The surface this binder covers belongs to a head-tail connector protein from Bacteroidales. It is built mostly from helices, with exposed hydrophobic side chains bordered by polar and charged loop residues. The binder is a nanobody of 117 residues, numbered sequentially along its chain. Nothing here is measured: every structure and every effect on binding is a computed prediction.

Target sequence: MAAYTNLGQFQKHLEIDYLETGDEAYLQLLLDASESRIEKEINQPFTEFVDADGKLDPSLVAAILIFGGTLYANREAVAYADVKPVPFTLKFLIQPYIKYT

Starting binder: EVQLVESGGGLVQTGGSLRLSCTASGSISSFASIGWYRQVPGTQYELVAGITSLGIIKYEDSVKGRFTISRDNAKNTLYLQMNSLKPEDTGMYYCAGDLKRSTDDSWGQGTQVTVSS

Predicted complex (target, then binder):
Amino acid sequence: MAAYTNLGQFQKHLEIDYLETGDEAYLQLLLDASESRIEKEINQPFTEFVDADGKLDPSLVAAILIFGGTLYANREAVAYADVKPVPFTLKFLIQPYIKYT
Amino acid sequence: EVQLVESGGGLVQTGGSLRLSCTASGSISSFASIGWYRQVPGTQYELVAGITSLGIIKYEDSVKGRFTISRDNAKNTLYLQMNSLKPEDTGMYYCAGDLKRSTDDSWGQGTQVTVSS
Repeated sequence: MAAYTNLGQFQKHLEIDYLETGDEAYLQLLLDASESRIEKEINQPFTEFVDADGKLDPSLVAAILIFGGTLYANREAVAYADVKPVPFTLKFLIQPYIKYT
Repeated sequence: EVQLVESGGGLVQTGGSLRLSCTASGSISSFASIGWYRQVPGTQYELVAGITSLGIIKYEDSVKGRFTISRDNAKNTLYLQMNSLKPEDTGMYYCAGDLKRSTDDSWGQGTQVTVSS
């Protein structure tokens, strides 16, 4: 389950006015996949970037929503999130948070 | 689907100013994020400035305080106001971004900025 983003944020991002029940489940799976992928990209846990209220840094939230949108546009299986390259234009939101080892 | 076209590049002296424009063929509000990138041939692309639909603005450290990114949704145009230009700002400047519902990012063709000493 997505821990730092929610379906309402994602629905607003995608500009979807109405969701049928099956659509909600699918969007939730995409959001979960995107959250997992962005965390892998930065190579450290999101817990490093949450504030005192438990809210994730807005740049990382934006990256999750935008990448989720690219998955939505593709309309393929959630597993695609693991192999799809993160677009270069998205990297400005995550680059400062990447841990290089 | 949406095309981006840059303009406003040119040759200027050190300390000069330029304003780059990027016009979208569709609605610029369709971009979840959009920004300016630059490249000297043979190098990696470098973010210059980016803005998201949620209002997040990021600048590369070397341009912060000198460059300003802005967006005019009514004119479908993204701007980069470049002040106090330096020779190291020379490069090809690209407008690029991610649509809210696109599988890949979108890139313009670029506009050359040359800053002479």

Each design makes replacements in the binder and is compared with the parent, the best design up to that point.

## Design 1: positions 58 and 101

With Lys58→Leu in CDR2 and Arg101→Leu in CDR3, the predicted affinity of the binder for the target falls. In the parent, Lys58 hydrogen-bonds to target Ser59 and rests against Phe92, while Arg101 bonds to the backbone of target Leu14 and Glu15 and touches Tyr72. Leucine's side chain cannot donate hydrogen bonds, a plausible cause at either site. The variant has no reliable pose to inspect.

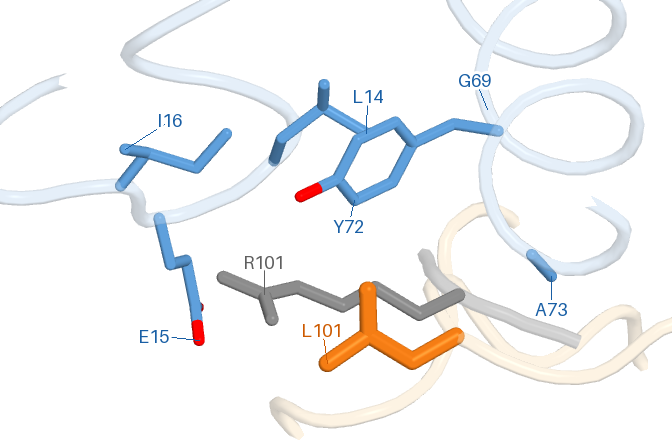
Arg101→Leu near target Leu14, Glu15 and Tyr72, with the old side chain gray, the new one orange and target residues blue. Only one of the repeated predictions is pictured each time, with dashes for its possible hydrogen bonds; some don't hold up in repeat predictions, and the text doesn't count them.

## Design 2: position 103

The Thr103→Ala change in CDR3 is predicted to help binding. Threonine lies against target Ala73 and Asn74; alanine gives up that packing but keeps the backbone hydrogen bond to target Lys84. Binder Leu54 also slips away from target Ala62. These losses do not explain the gain. This design becomes the parent.

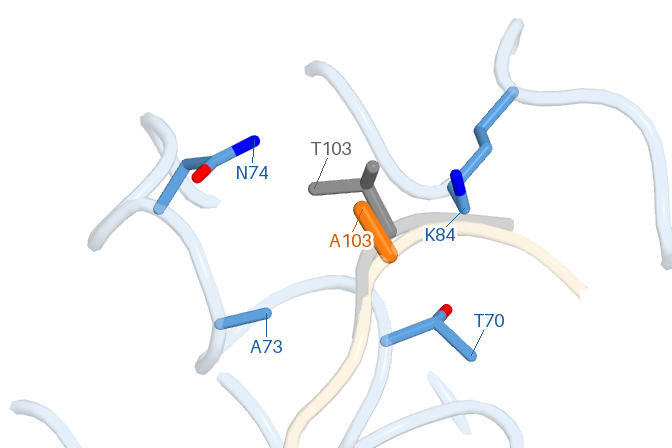
Thr103→Ala beside target Ala73, Asn74 and Lys84.

## Design 3: positions 56 and 96

Ile56→Val in CDR2 with Ala96→Arg in CDR3 is a large predicted loss for binding. Ile56 sits against target Pro58, and Ala96 only grazes target Thr89. Valine shortens a hydrophobic contact, and arginine may be too long for alanine's place, but the variant's placement is too uncertain to test either idea.

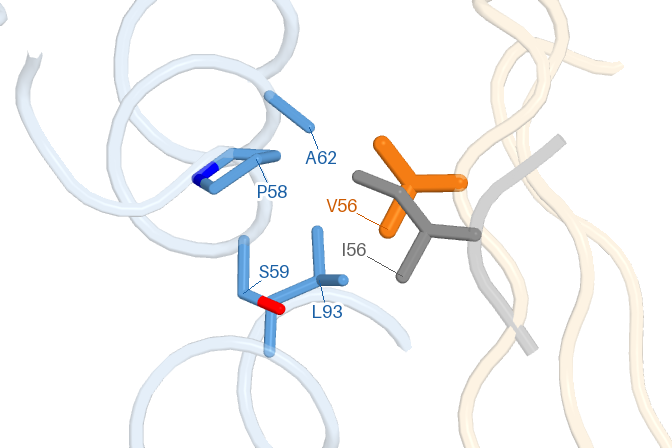
Ile56→Val near target Pro58 and Ser59.

## Design 4: position 101

As for Arg101→Ala, the binder is expected to end up binding worse. This parent's arginine hydrogen-bonds to the backbone of target Leu14 and lies along Leu14 and Tyr72. With alanine, no dependable pose emerges. The replacement stands alone, so arginine itself matters, probably through its reach and its hydrogen-bond donors.

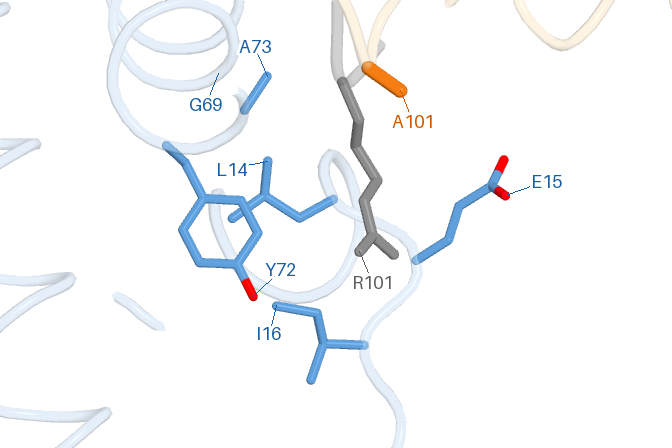
Arg101→Ala near target Leu14 and Tyr72.

## Design 5: position 97

With Gly97→His in CDR3, the computed affinity falls. Glycine hardly reaches target Thr89, and the variant cannot be placed with confidence. Little contact is there to lose, so the likelier explanation is that the loop needs glycine's small size or backbone freedom.

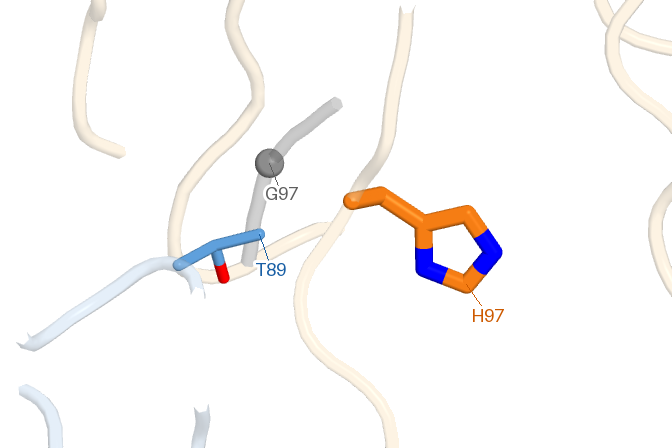
Gly97→His near target Thr89.

## Design 6: positions 33 and 102

The combined change of Ser33→Leu in CDR1 and Ser102→Lys in CDR3 is predicted to be neutral for binding. Position 33 trades contact with target Phe92 for Thr89, and lysine, like serine, only brushes target Thr70 and Ala73. Binder Leu54 regains target Ala62 and binder Asp105 bonds to the target's Phe88 backbone, but binder Thr52 leaves Phe92. The gains and losses seem to cancel, and the parent stays.

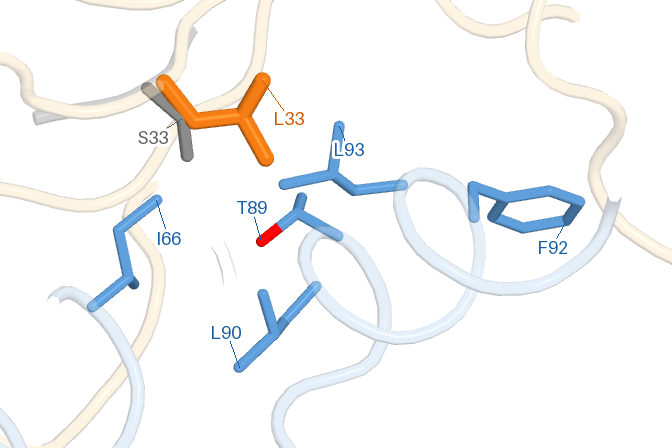
Ser33→Leu beside target Thr89 and Phe92.

## Design 7: positions 97 and 101

Gly97→Ser with Arg101→Val is a large modelled loss for binding. No trustworthy pose results. Valine cannot reproduce arginine's bond to the target's Leu14 backbone, and serine adds a side chain where glycine skims target Thr89. Both positions have already proved sensitive alone, so both may contribute.

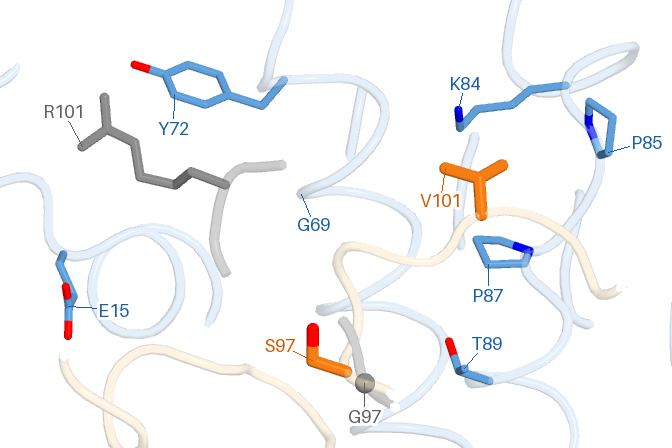
Arg101→Val and Gly97→Ser laid onto the parent's pose, near target Glu15, Tyr72 and Thr89.

## Design 8: positions 96 and 101

As for Ala96→Tyr with Arg101→His, the binder is predicted to end up binding far worse. Its position on the target becomes uncertain. Histidine can donate a hydrogen bond but may be too short to reach target Leu14 as arginine does. Tyrosine could also crowd the site near target Thr89.

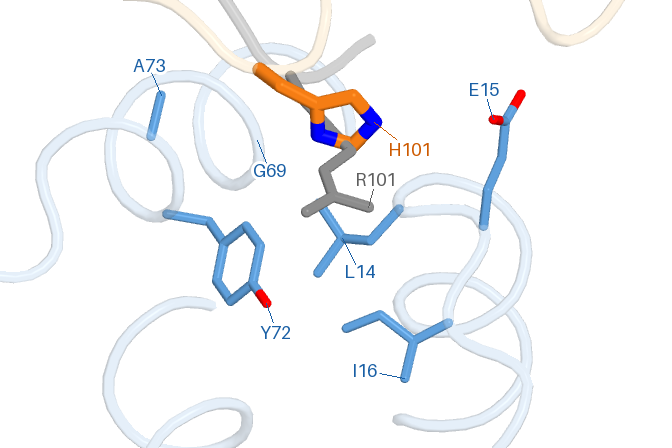
Arg101→His near target Leu14 and Tyr72.

## Design 9: positions 32 and 58

With Ala32→Asn in CDR1 and Lys58→Leu, the expected affinity falls sharply. Asparagine puts a polar amide where alanine meets the hydrophobic target Ile66, and leucine cannot keep lysine's bond to target Ser59. The model finds no convincing pose, and neither replacement can be singled out.

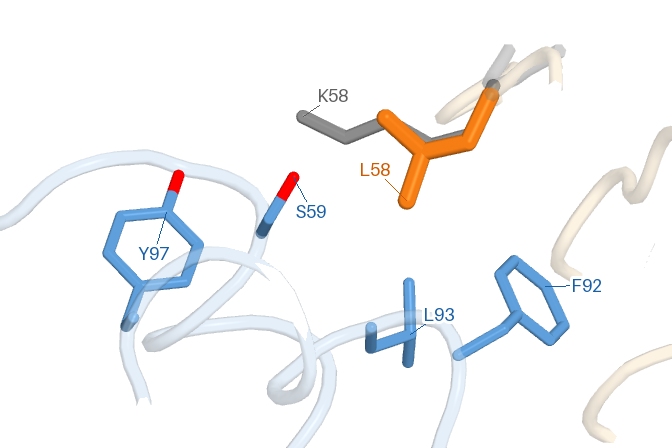
Lys58→Leu near target Ser59 and Phe92.

## Design 10: positions 50 and 54

The paired CDR2 change of Gly50→Ala and Leu54→Phe helps binding in the prediction. Glycine scarcely meets target Phe92, whereas alanine's methyl group rests on it. Leucine only skims target Ala62, whereas phenylalanine spreads across His13, Ala62, Leu65 and Ile66. Both plausibly bury more hydrophobic surface, though their shares cannot be separated.

Binder Ile56 gains target Ser59 and Leu93. Meanwhile binder Ser33 loses target Phe92, binder Thr52 loses target Leu93, and binder Lys58 loses its bond to Ser59, so that bond appears dispensable. This design becomes the parent.

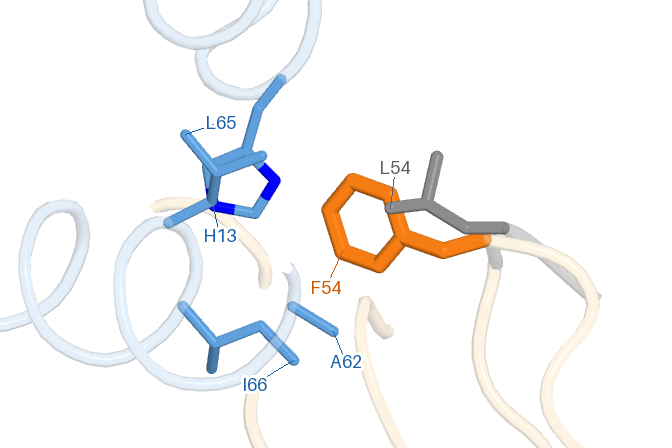
Leu54→Phe among target His13, Ala62, Leu65 and Ile66.

## Design 11: positions 52 and 103

Thr52→Arg in CDR2 with Ala103→Pro is a large computed loss for binding. Arginine brings bulk and charge to where threonine meets target Phe92. Proline restricts the backbone and lacks an amide hydrogen, which could upset alanine's backbone bond to target Lys84. Without a credible pose, both explanations remain inferences.

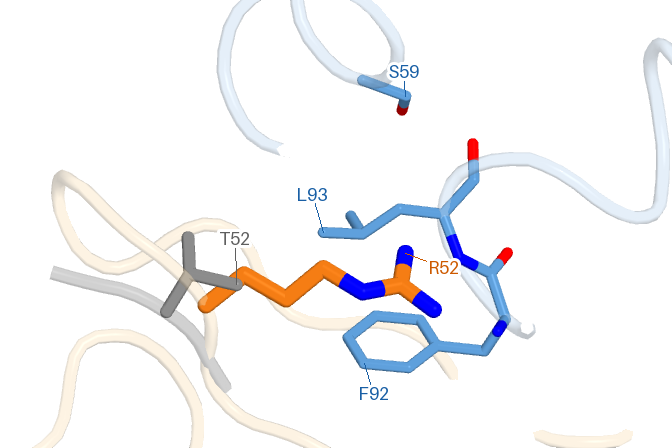
Thr52→Arg laid onto the parent's pose, near target Phe92 and Leu93.

## Design 12: positions 33 and 98

As for Ser33→Thr with Asp98→Leu in CDR3, the binder is predicted to end up binding far better. Serine makes only glancing contacts, while threonine hydrogen-bonds to both the side chain and backbone of target Thr89 and leans on Phe92. Aspartate bonds to Thr89 and touches target Leu90; leucine instead lies against Thr70 and Pro87. The pair may work together, removing a charge from a rather hydrophobic site while giving Thr89 a new polar partner.

Binder Asp105 adds bonds to the target backbone at Phe88 and Thr89, and binder Thr52 regains target Leu93. Binder Tyr37 loses its bond to Thr89, Trp107 its packing there, and Arg101 its contact with target Tyr72. This design becomes the parent.

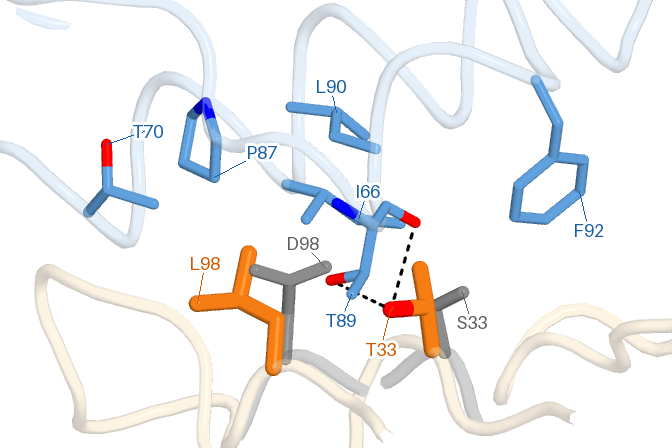
Asp98→Leu and Ser33→Thr near target Thr70, Pro87, Thr89 and Phe92.

## Design 13: positions 98 and 104

With Leu98→Tyr and Asp104→Glu, both in CDR3, the modelled affinity falls steeply. Tyrosine keeps leucine's contacts and adds target Ile66 and Leu90. However, the parent's Asp104 forms a salt bridge with target Lys84, whereas glutamate holds no steady contact, and binder Asp105 leaves target Pro87. Either the ring or the longer acid could be disturbing this part of the loop.

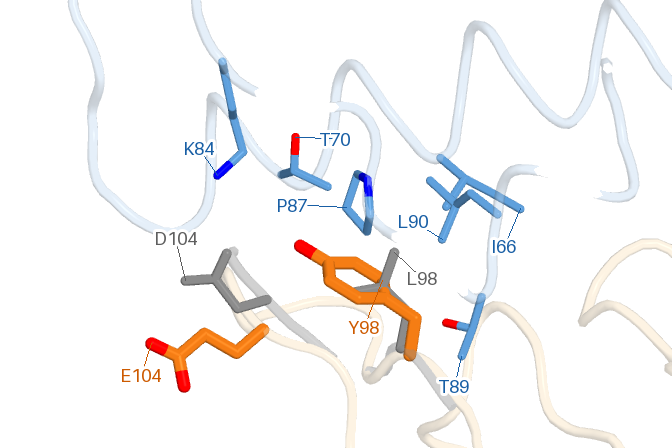
Leu98→Tyr and Asp104→Glu near target Thr70, Lys84 and Pro87.

## Design 14: positions 32 and 56

The joint change of Ala32→Tyr and Ile56→Trp is predicted to hurt binding badly. Tyrosine extends from target Ile66 to His13, Gly69 and Thr70, bonding to the Gly69 backbone. Tryptophan keeps target Ser59 but exchanges Leu93 for Pro58. Binder Tyr37 and Tyr45 gain target Phe92, and binder Ala103 gains target Thr70. Yet binder Thr33 loses its bonds to Thr89 and its packing on Phe92. The larger rings may shift the binder at the expense of more valuable contacts.

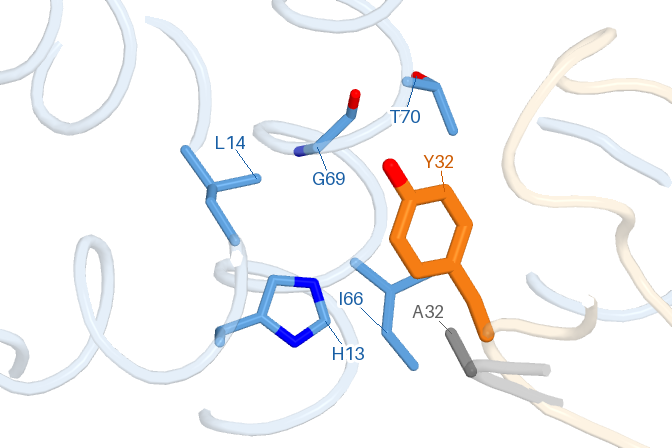
Ala32→Tyr near target His13, Ile66, Gly69 and Thr70.

## Design 15: position 98

Leu98→Phe is an expected loss for binding. The ring adds target Ile66 and Leu90 to Thr70 and Pro87, and binder Thr33 and Thr52 also reach Ile66. But binder Asp104 loses its salt bridge to target Lys84, and Asp105 comes off Pro87. A ring at position 98 is thus enough to break these contacts in the model, even with Asp104 unchanged.

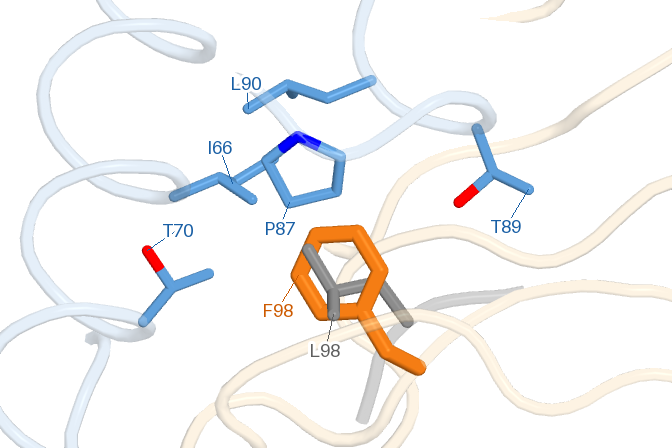
Leu98→Phe among target Ile66, Thr70, Pro87 and Leu90.

## Design 16: positions 52 and 105

As for Thr52→Trp with Asp105→Ser in CDR3, the binder ends up binding far worse in the model. Tryptophan touches target Phe92 and Leu93, as threonine does. Serine keeps a bond to target Thr89 but loses aspartate's packing on Pro87 and Thr89 and its bonds to the Phe88 and Thr89 backbone. Binder Tyr37 gains Phe92, while binder Thr33 loses its hold on Thr89 and Phe92. Weaker anchoring around Thr89 probably explains the result, and either replacement could contribute.

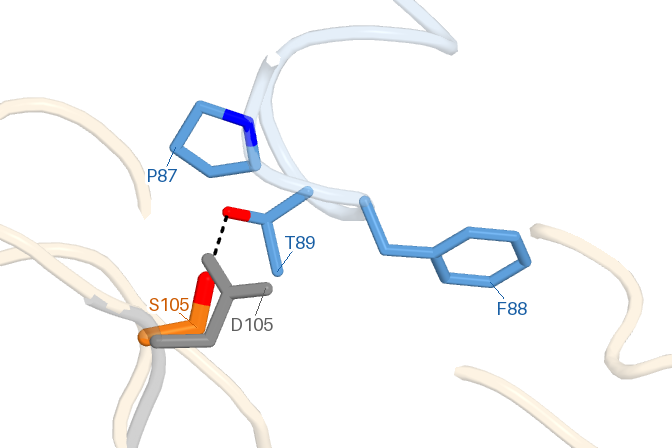
Asp105→Ser beside target Pro87, Phe88 and Thr89.

## Design 17: position 98

With Leu98→His, the predicted affinity falls. Histidine touches target Thr70 and Pro87 just as leucine does, but binder Thr33 loses its bond to the target's Thr89 side chain. The Asp104 salt bridge and Asp105's contact with target Pro87 disappear again. Since polar and nonpolar rings share these last effects, shape seems a likelier cause than polarity.

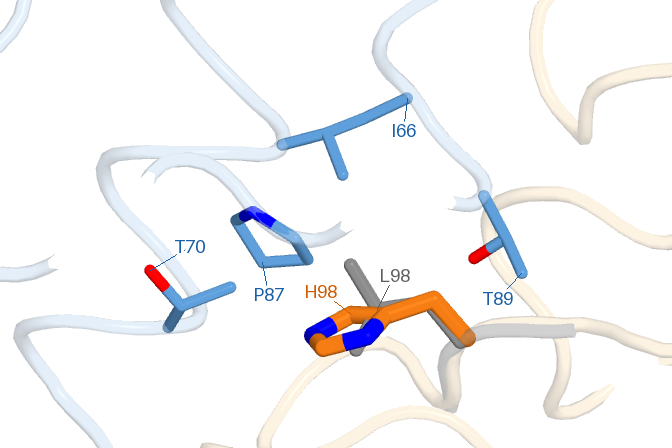
Leu98→His beside target Thr70 and Pro87.

## What this target wants

The best overall is design 12, which carries Ser33→Thr, Gly50→Ala, Leu54→Phe, Asp98→Leu and Thr103→Ala. It has a confidently modelled interface and is predicted to bind far better than the starting binder.

Final binder: EVQLVESGGGLVQTGGSLRLSCTASGSISSFATIGWYRQVPGTQYELVAAITSFGIIKYEDSVKGRFTISRDNAKNTLYLQMNSLKPEDTGMYYCAGLLKRSADDSWGQGTQVTVSS

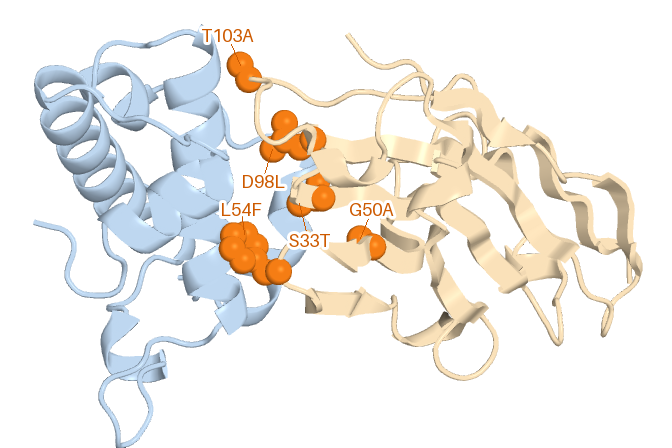
The whole final complex, with the target pale blue, the binder pale orange and side chains that differ from the start as orange spheres.

The predictions favor hydrophobic cover fitted to each site. Binder Phe54 spans target His13, Ala62, Leu65 and Ile66, while the compact Ala50 and Thr52 join Leu47 and Lys58 around target Phe92. Binder Ile56 covers target Leu93, and the framework aromatics Tyr37, Tyr45 and Trp107 meet target Phe88. Against target Thr70 and Pro87, binder position 98 does better with leucine than with any ring tried.

They also favor well-placed polar partners: binder Thr33 and Asp105 for target Thr89 and the nearby backbone, and binder Arg101 for the backbone of target Leu14 and Glu15. Salt bridges join binder Asp104 to target Lys84 and binder Lys100 to target Glu15, though Lys100 is never varied. Alanine suffices at position 103.

The predictions argue against shortening Arg101, enlarging Gly97 or putting a ring at position 98. Bulk at binder positions 32, 52, 56 and 96 also looks unfavorable, although it is tested only alongside other replacements. On this surface, extra packing is not expected to pay when it costs the polar contacts around target Lys84 and Thr89.